Designing a nanobody against an SLH domain-containing protein

Our target is an SLH domain-containing protein from Spirochaetota, or possibly one domain of it: MKKLTVILLLSGFSAVLWGQSNVFLDSFLEKDSADTGTSLLLLAQSLEELPLDAAPEDGYNWALEQDFAKYVETKSVDEPISLGLYYLALLKSYGVKGGLWFNWIGTPRQAVNEAAYMGYLDPSSLFYTRTMTPEEVLSAISYISADNYGGRK

Our binder is a nanobody, numbered sequentially along its chain, and it starts as: EVQLQASGGGFVQPGGSLRLSCAASGSTFSDLAYGWFRQAPGKEREFVSAITIYGGGRSYYADSVKGRFTISRDNSKNTVYLQMNSLRAEDTATYYCAPIFGASWRGEYDYWGQGTQVTVSS

The predicted pose of the binder on its target:
Amino acid sequence: MKKLTVILLLSGFSAVLWGQSNVFLDSFLEKDSADTGTSLLLLAQSLEELPLDAAPEDGYNWALEQDFAKYVETKSVDEPISLGLYYLALLKSYGVKGGLWFNWIGTPRQAVNEAAYMGYLDPSSLFYTRTMTPEEVLSAISYISADNYGGRK
Amino acid sequence: EVQLQASGGGFVQPGGSLRLSCAASGSTFSDLAYGWFRQAPGKEREFVSAITIYGGGRSYYADSVKGRFTISRDNSKNTVYLQMNSLRAEDTATYYCAPIFGASWRGEYDYWGQGTQVTVSS
């Protein structure tokens, strides 16, 4: 038990567990749209809130425990995630406050506006109710993670 | 499946320069942020640099390489570059490139590839 525990802790979320994740991410990227459960799962995993072998239902249930839950509980696990819901979940989970002065991120539309200001979005498509592609879901995580490494700690 | 290949390493004298390349293959090059990481023997892998595309593109650097290293990307070639100038013995490591999405730089093996060796010695 100690060796297994140490290996998991030292390697973090071991590549062995993510071996399915490479196939999983490739399969996800091939879809036309990003489903709500998988999008929230990937978000939670990027924050180390869920293990690497968790399922999309776990991502959905994780989101129901967050302060943005009221925007999640009206959605099904399988339906495409909207731009506004995803960026609200992303920015609130990473602890991002609104921009200039006392702007508050409390709604999907406010979240998209803030994400655009931060340079996370292609400015040509900011309608907050549109659905997202799998690549857009991963790109958002990618950008906020890079900010945390290099600019925002 | 995203596959990444780092290249351009070698032996160089202190104060010298190298240019590393990282080409994505196997799947479409995406709008992800990409990063360079390095690992010296017996040490943990550490962040070196990252680059984004949206918002005019932003570049990030570890304090130890600021002013000496420059990251760039060429989306038409699906390639990220790391120009390394004023190299020091401390820069000796295996250099890896990876997409940045959460856990990828904390020890995720599946996206690292084999890396490219940079050795700085007289």

The site is mostly helical. At the outset, the binder's CDR1 and CDR2 loops gather around target Ser142 and Tyr143, while CDR3 runs past target Ile141 and Ser145. Many of the hydrogen bonds here come from the binder's backbone. The framework joins in too, with Phe47 against target Tyr149 and Tyr60 against target Asp147. Every structure and outcome we discuss is a computational prediction, and none comes from an experiment.

We begin with F101L and A103P, both in CDR3. Carrying these mutations, the modelled complex appears more stable than that of the starting design. Binder Phe101 rests on target Ile141, whereas the leucine only grazes target Ile141 and Leu25. Binder Ala103 has no lasting partner, and the proline brushes target Ser46, Glu48, Ser145 and Tyr149. The nanobody shifts, and its Tyr111 gains a hydrogen bond to target Asp26. With such light contacts at the mutated positions, the benefit may lie in the shape of the loop. We keep both mutations in the parent sequence, our name for the best design so far.

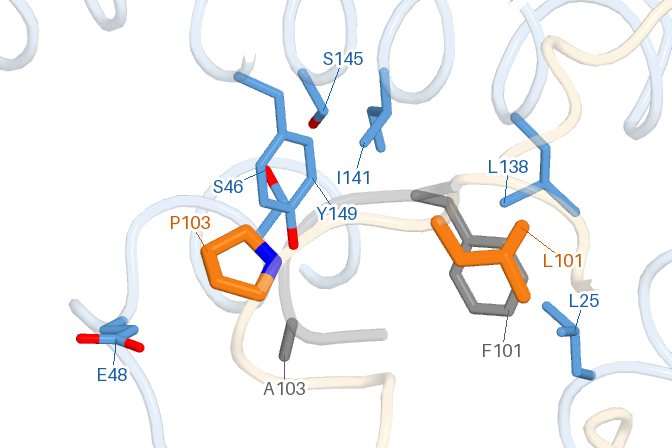
F101L and A103P, with old side chains in gray, new ones in orange, and target residues including Ser46, Ile141 and Tyr149 in blue. Dashes in these pictures mark polar contacts in a single prediction; the text goes by what most predictions agree on, which may be fewer bonds.

Trial 2 combines Y54E in CDR2 with the reversal L101F. The model suggests that this leaves affinity lower than before. Binder Tyr54 lies against target Tyr120, Leu121, Asp122 and Tyr143, but glutamate holds on to none of them. Binder Phe101 returns to target Ile141, the pose moves, and binder Ile53 trades its backbone hydrogen bond to target Tyr143 for packing. A negative charge near target Asp122 could be unwelcome, or the reversal could undo the earlier gain.

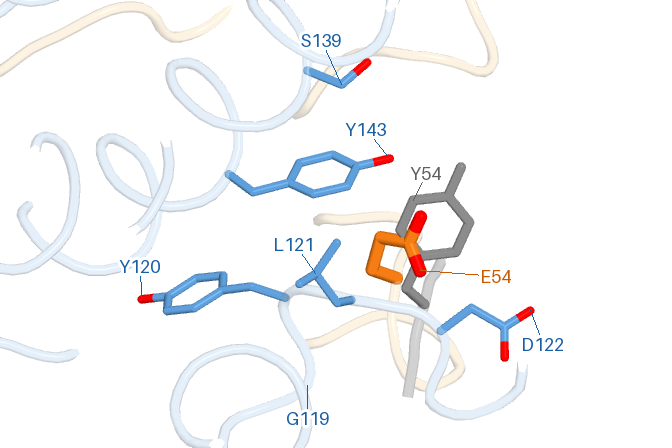
Y54E beside target Tyr120, Leu121, Asp122 and Tyr143.

Trial 3 brings Y54G and, in CDR3, W105Y. If they go ahead, the parent sequence is expected to be matched as a binder. Glycine keeps only a trace of the contact with target Tyr143. Meanwhile, where binder Trp105 has no settled contact, tyrosine lies against target Leu42 and Ser46 and hydrogen-bonds to the Leu42 backbone. A loss and a gain may cancel, or neither may matter much. The parent sequence stays.

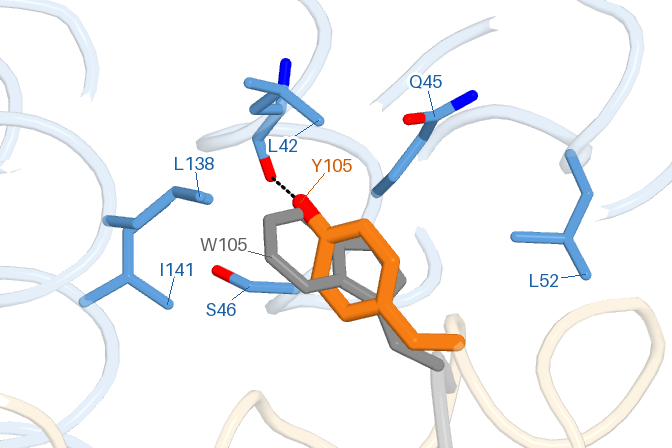
W105Y with target Leu42, Gln45 and Ser46.

Trial 4 makes A33V in CDR1 and T52P in CDR2. With these, the predicted complex appears far less stable than that of the parent sequence. Binder Ala33 hydrogen-bonds through its backbone to target Ser142, and both it and binder Thr52 touch target Tyr143. The variant cannot be placed reliably, so we have no new contacts to read. Valine may crowd a tight spot, or proline may distort the loop.

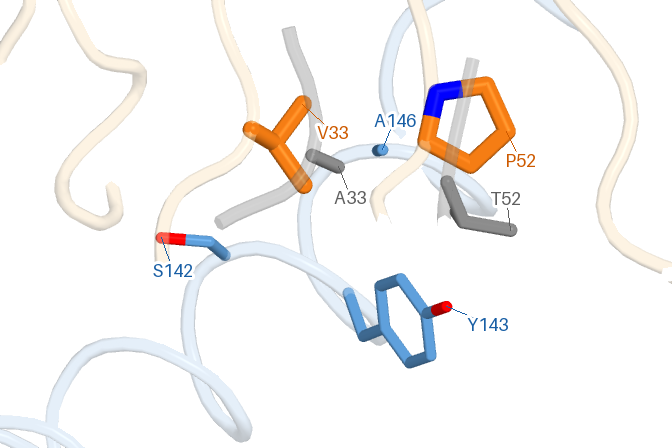
A33V and T52P near target Ser142, Tyr143 and Ala146.

Trial 5 pairs L32Y in CDR1 with S104A in CDR3. The model puts affinity much lower than before. In the parent sequence, Leu32 nestles against target Leu138, Ser139 and Ser142, and Ser104 meets target Glu48. No trustworthy pose emerges for the variant. Tyrosine might be too bulky there, or the serine hydroxyl might be missed.

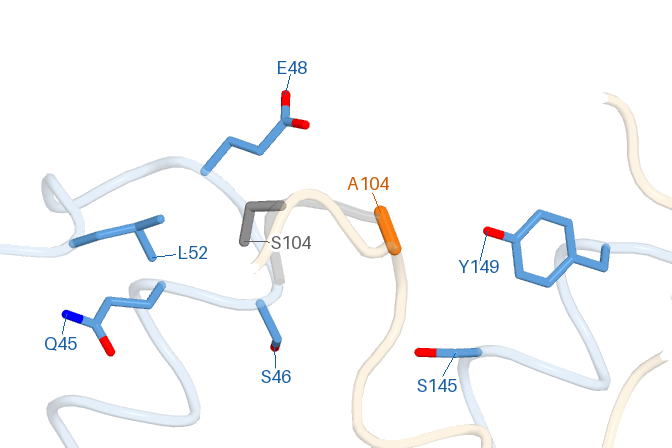
S104A laid onto the parent pose, with target Gln45, Ser46 and Glu48.

Trial 6 tries D31F in CDR1 together with W105Y. With both in place, the parent sequence is predicted to be outperformed as a binder. Binder Asp31 offers backbone hydrogen bonds to target Ser139 and Tyr143, whereas phenylalanine lays its ring against target Leu29, Glu135 and Leu138. Binder Tyr105, unlike the tryptophan, settles on target Leu25 and Leu42. Covering these leucines and removing a negative charge near target Glu135 are plausible benefits, though neither mutation is tested alone. Both are carried forward.

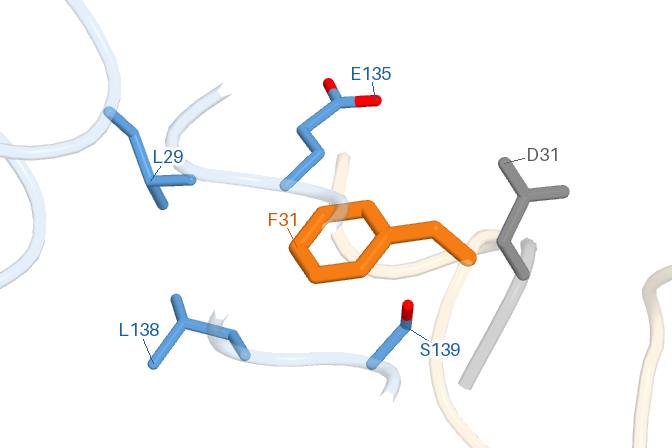
D31F among target Leu29, Glu135, Leu138 and Ser139.

Trial 7 introduces Y54P and, in CDR3, E108A. Carrying them, the computed complex looks about as stable as that of the parent sequence. Proline gives up the tyrosine's contacts with target Tyr143. Binder Glu108 hydrogen-bonds to target Ser21, while alanine touches target Leu25 instead. The pose moves, and binder Arg58 gains a salt bridge to target Asp147, which may offset the losses. Neither mutation is kept.

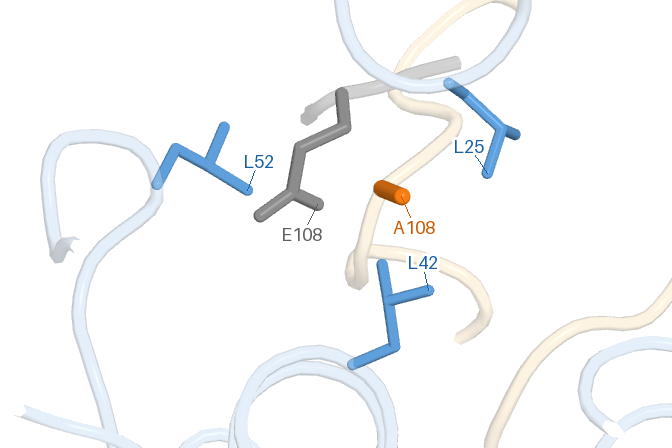
E108A with target Leu25, Leu42 and Leu52, the old binder laid onto the new pose.

Trial 8 stays within CDR2, with T52I and Y54M. The model suggests that these leave affinity far lower than before. Both original residues lean on target Tyr143, and the variant finds no convincing placement. Since position 54 has accepted glycine and proline, suspicion falls on the replacement of small, polar Thr52, although that remains an inference.

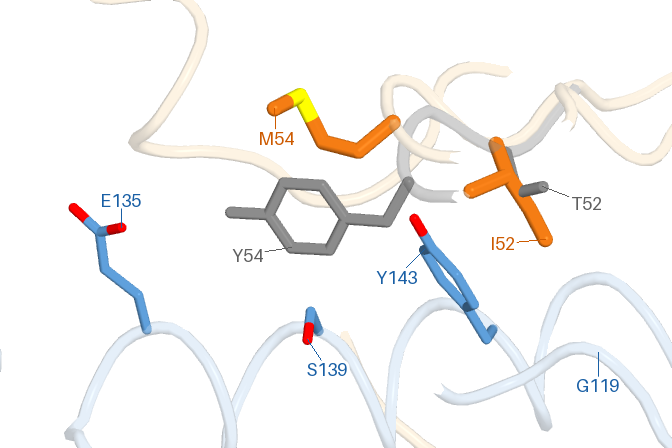
T52I and Y54M laid onto the parent pose, near target Ser139 and Tyr143.

Trial 9 is F29H in CDR1 with R106G in CDR3. If they go ahead, the parent sequence is predicted to be much the better binder. Binder Phe29 makes a hydrophobic contact with target Leu29, while binder Arg106 only skims target Glu48 and Tyr149. The variant's pose is too uncertain to interpret. Histidine is more polar and glycine could loosen CDR3, but the old contacts hardly explain so large a drop.

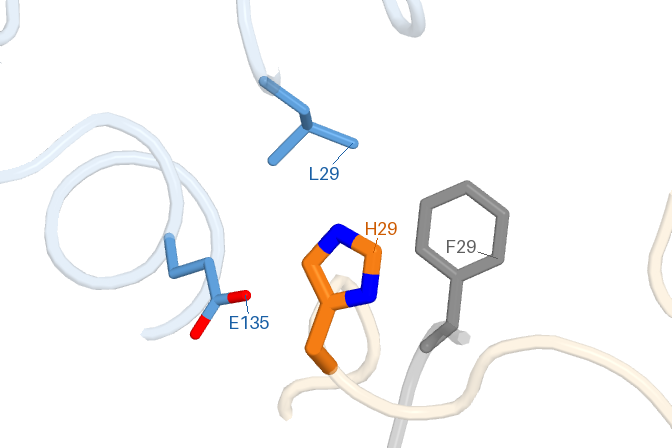
F29H laid onto the parent pose, beside target Leu29 and Glu135.

Trial 10 uses F29L and Y54A. With this pair, the modelled complex appears about as stable as before. The new leucine retains a faint contact with target Leu29, and alanine preserves both the packing and the backbone hydrogen bond to target Tyr143. Binder Pro103 also gains a backbone hydrogen bond to target Tyr149. Neither aromatic ring seems essential, but the parent sequence stays as it is.

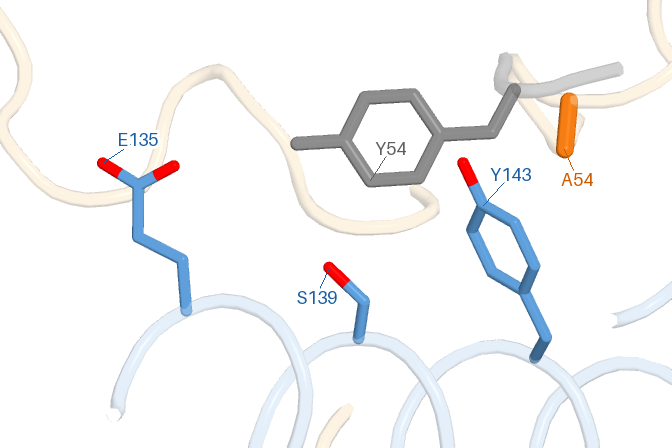
Y54A with target Glu135, Ser139 and Tyr143.

Trial 11 joins A33W to E108I. Predicted affinity ends up far below that of the parent sequence. Binder Ala33 has its backbone bonded to target Ser142, and binder Glu108 bonds to target Ser21. We get no dependable structure for the variant. The glutamate was dispensable in trial 7, so a reasonable guess is that tryptophan cannot fit where the backbone comes so close to the target.

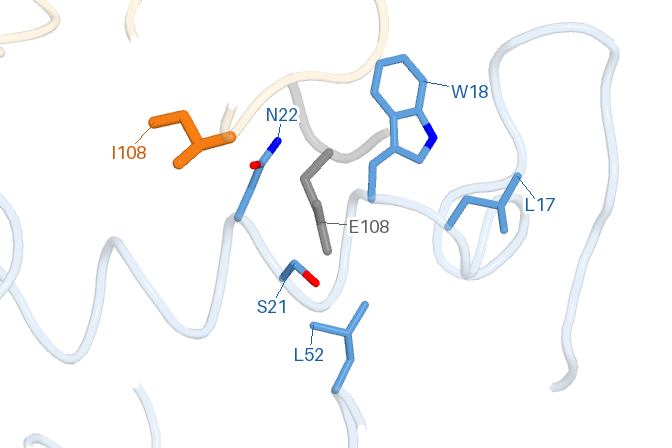
E108I laid onto the parent pose, near target Trp18, Ser21 and Asn22.

Trial 12 makes F29K and, at the end of CDR3, Y111T. Against this variant, the parent sequence is expected to be the better binder by a wide margin. Binder Phe29 sits on target Leu29, and binder Tyr111 on target Trp18. The model cannot settle on a pose for the variant. A charged lysine and a short threonine may both be poor partners for those hydrophobic surfaces.

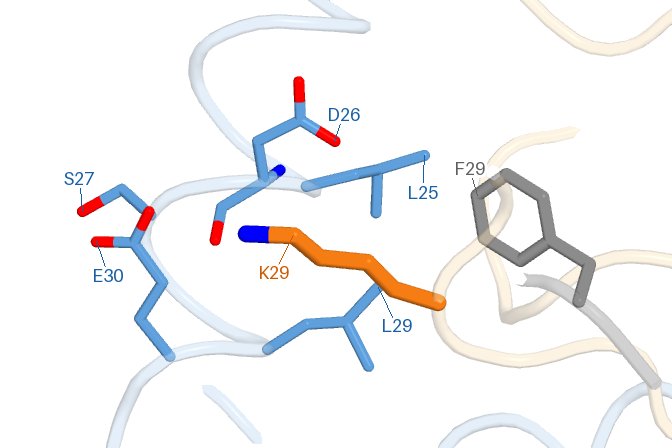
F29K laid onto the parent pose, with target Asp26, Leu29 and Glu30.

Trial 13 brings F31V and Y54R. Carrying both, the predicted complex appears about as stable as that of the parent sequence. Valine loses the ring's reach to target Leu29, but still covers target Glu135 and Leu138 and adds a backbone hydrogen bond to target Ser139. Arginine meets target Tyr143 much as tyrosine does. A smaller hydrophobic residue therefore seems workable at 31, though neither mutation is adopted.

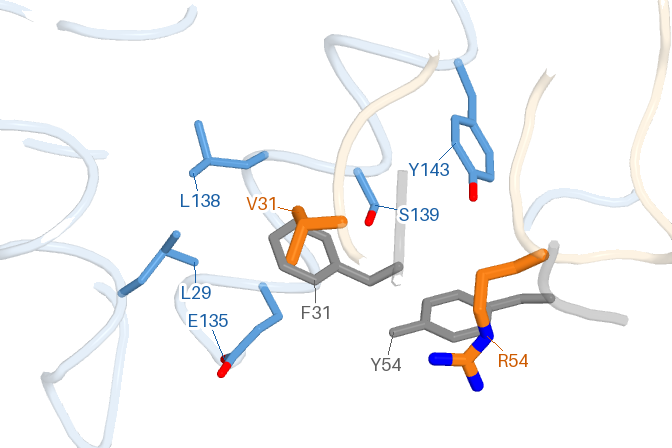
F31V and Y54R with target Leu29, Glu135, Leu138, Ser139 and Tyr143.

Trial 14 combines R58L in CDR2 with Y105L. The model suggests that affinity falls a long way. Binder Arg58 hydrogen-bonds to the backbone of target Met118, which a leucine side chain cannot do, and binder Tyr105 spans target Leu25 and Leu42. Without a credible pose for the variant, we cannot tell whether the missing bond or the missing ring matters more.

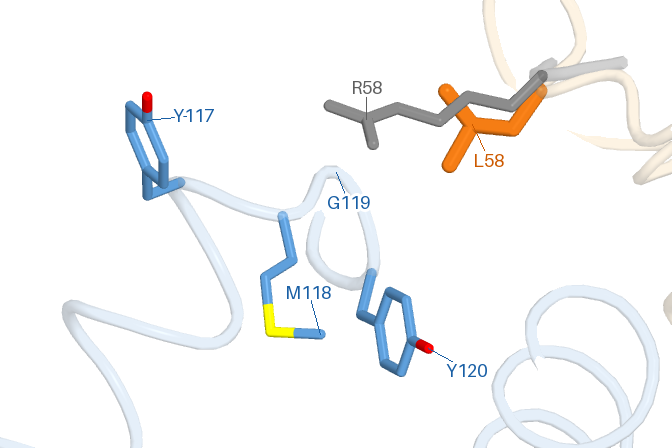
R58L laid onto the parent pose, beside target Tyr117, Met118 and Gly119.

Trial 15 tests I53P in CDR2 and Y109F in CDR3. If these go ahead, the parent sequence is predicted to be outperformed. Binder Ile53 makes a backbone hydrogen bond to target Tyr143, whereas proline packs against that residue. Binder Tyr109 touches target Leu25, but phenylalanine has no persistent partner. The pose shifts, and binder Phe29 and Leu32 lose packing, so the contacts do not readily explain the gain. Proline may hold CDR2 in a useful shape. Both mutations enter the parent sequence.

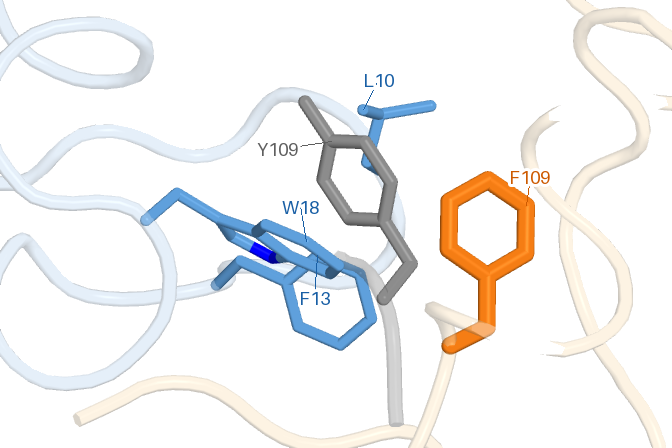
Y109F with target Leu10, Phe13 and Trp18, the old binder laid onto the new pose.

Trial 16 makes the reversals P103A and F109Y. The computed complex appears about as stable with them as without. Binder Pro103 rests on target Ser46 and Tyr94, and in a shifted pose alanine substitutes a hydrogen bond between its own backbone and that of Ser46. Neither residue at 109 engages the target steadily. This hints that Pro53 mattered more in the previous trial, without isolating it. The parent sequence is unchanged.

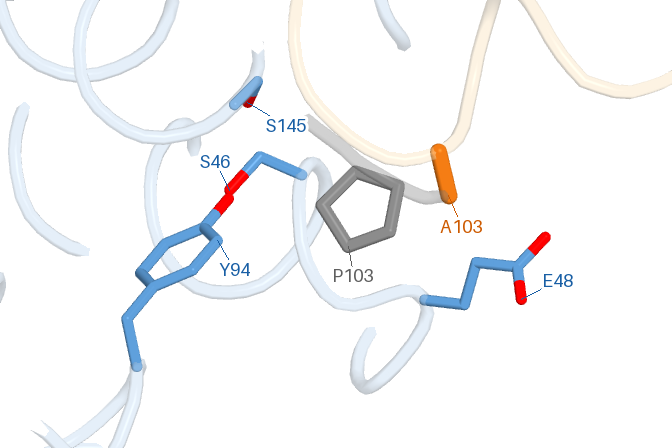
P103A among target Ser46, Glu48, Tyr94 and Ser145.

Trial 17 pairs L32Q with S104P. The model suggests that they leave affinity much lower than before. Binder Ser104 hydrogen-bonds to the backbone of target Gln45 and Ser46. Proline has no donor to offer and merely brushes target Leu52. Position 32 makes only light contact either way, but the pose moves and binder Phe31 loses its packing against target Leu138 and Ser139. The lost hydrogen bonds are a likely cost, and the glutamine may contribute.

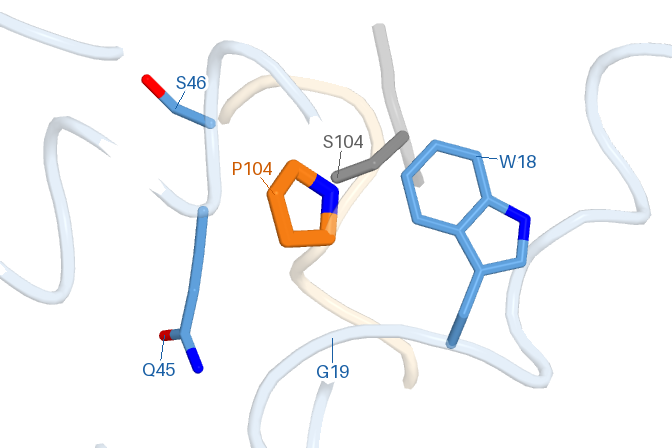
S104P with target Gln45 and Ser46, the old binder laid onto the new pose.

Trial 18 is F31L with G102L. Here the parent sequence is expected to remain by far the better binder. Leucine at 31 keeps the contact with target Glu135 and the backbone bond to target Ser139, but lets go of target Leu29 and Leu138. Binder Gly102 bonds through its backbone to target Ser145, while its replacement lies against target Gln45 in a shifted pose. Because valine was tolerated at 31, crowding at 102 seems the likelier cause.

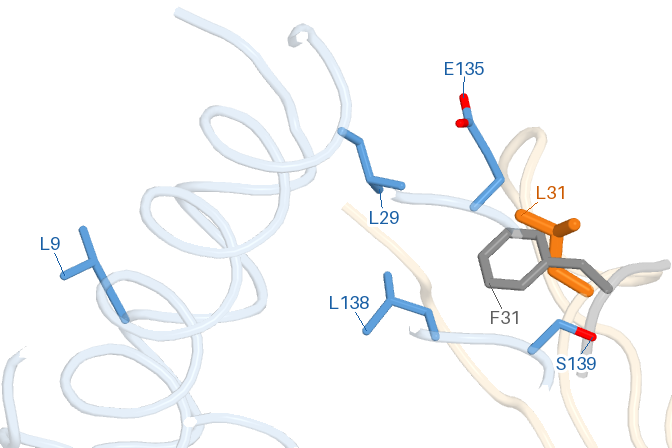
F31L near target Leu29, Glu135, Leu138 and Ser139.

The best design overall is thus the one from trial 15, carrying D31F, I53P, F101L, A103P, W105Y and Y109F. It is predicted to bind far better than the start, and its interface is modelled with confidence. Its sequence is: EVQLQASGGGFVQPGGSLRLSCAASGSTFSFLAYGWFRQAPGKEREFVSAITPYGGGRSYYADSVKGRFTISRDNSKNTVYLQMNSLRAEDTATYYCAPILGPSYRGEFDYWGQGTQVTVSS

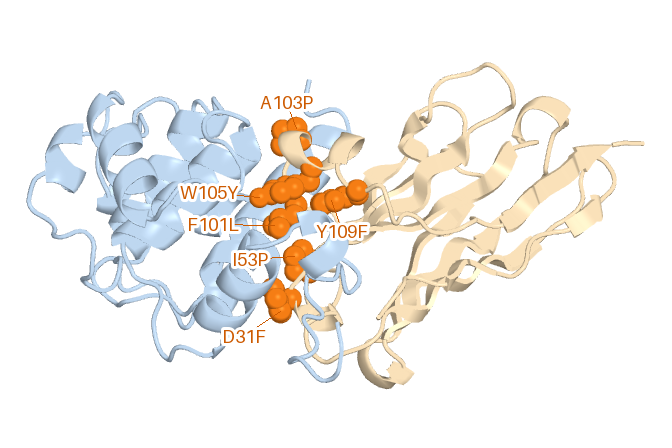
The whole final complex, with the target in pale blue, the binder in pale orange and side chains that differ from the start as orange spheres.

So what does this target want? The predictions favor a close fit along its helix from Glu135 to Gly150, where the binder's backbone bonds to target Ser139 from position 31, to Ser142 from 33 and 100, and to Ser145 from 102. They favor a hydrophobic side chain at binder position 31, leucine at 101, small Ala33 and Gly102, and compact Thr52 and Pro53 against target Tyr143. Around that core, they favor keeping binder Arg58 and Ser104 as hydrogen-bond donors to the target backbone, and the framework aromatics Phe37, Phe47 and Tyr60 over the end of the helix.

Binder position 54 accepts many side chains, and 109 takes either tyrosine or phenylalanine. The predictions argue against extra bulk at 33 or 102, replacing Leu32, Thr52, Arg58 or Ser104, polar residues at 29, and perhaps negative charge at 31 or 54. Since the mutations came in pairs, each of those cautions is an inference.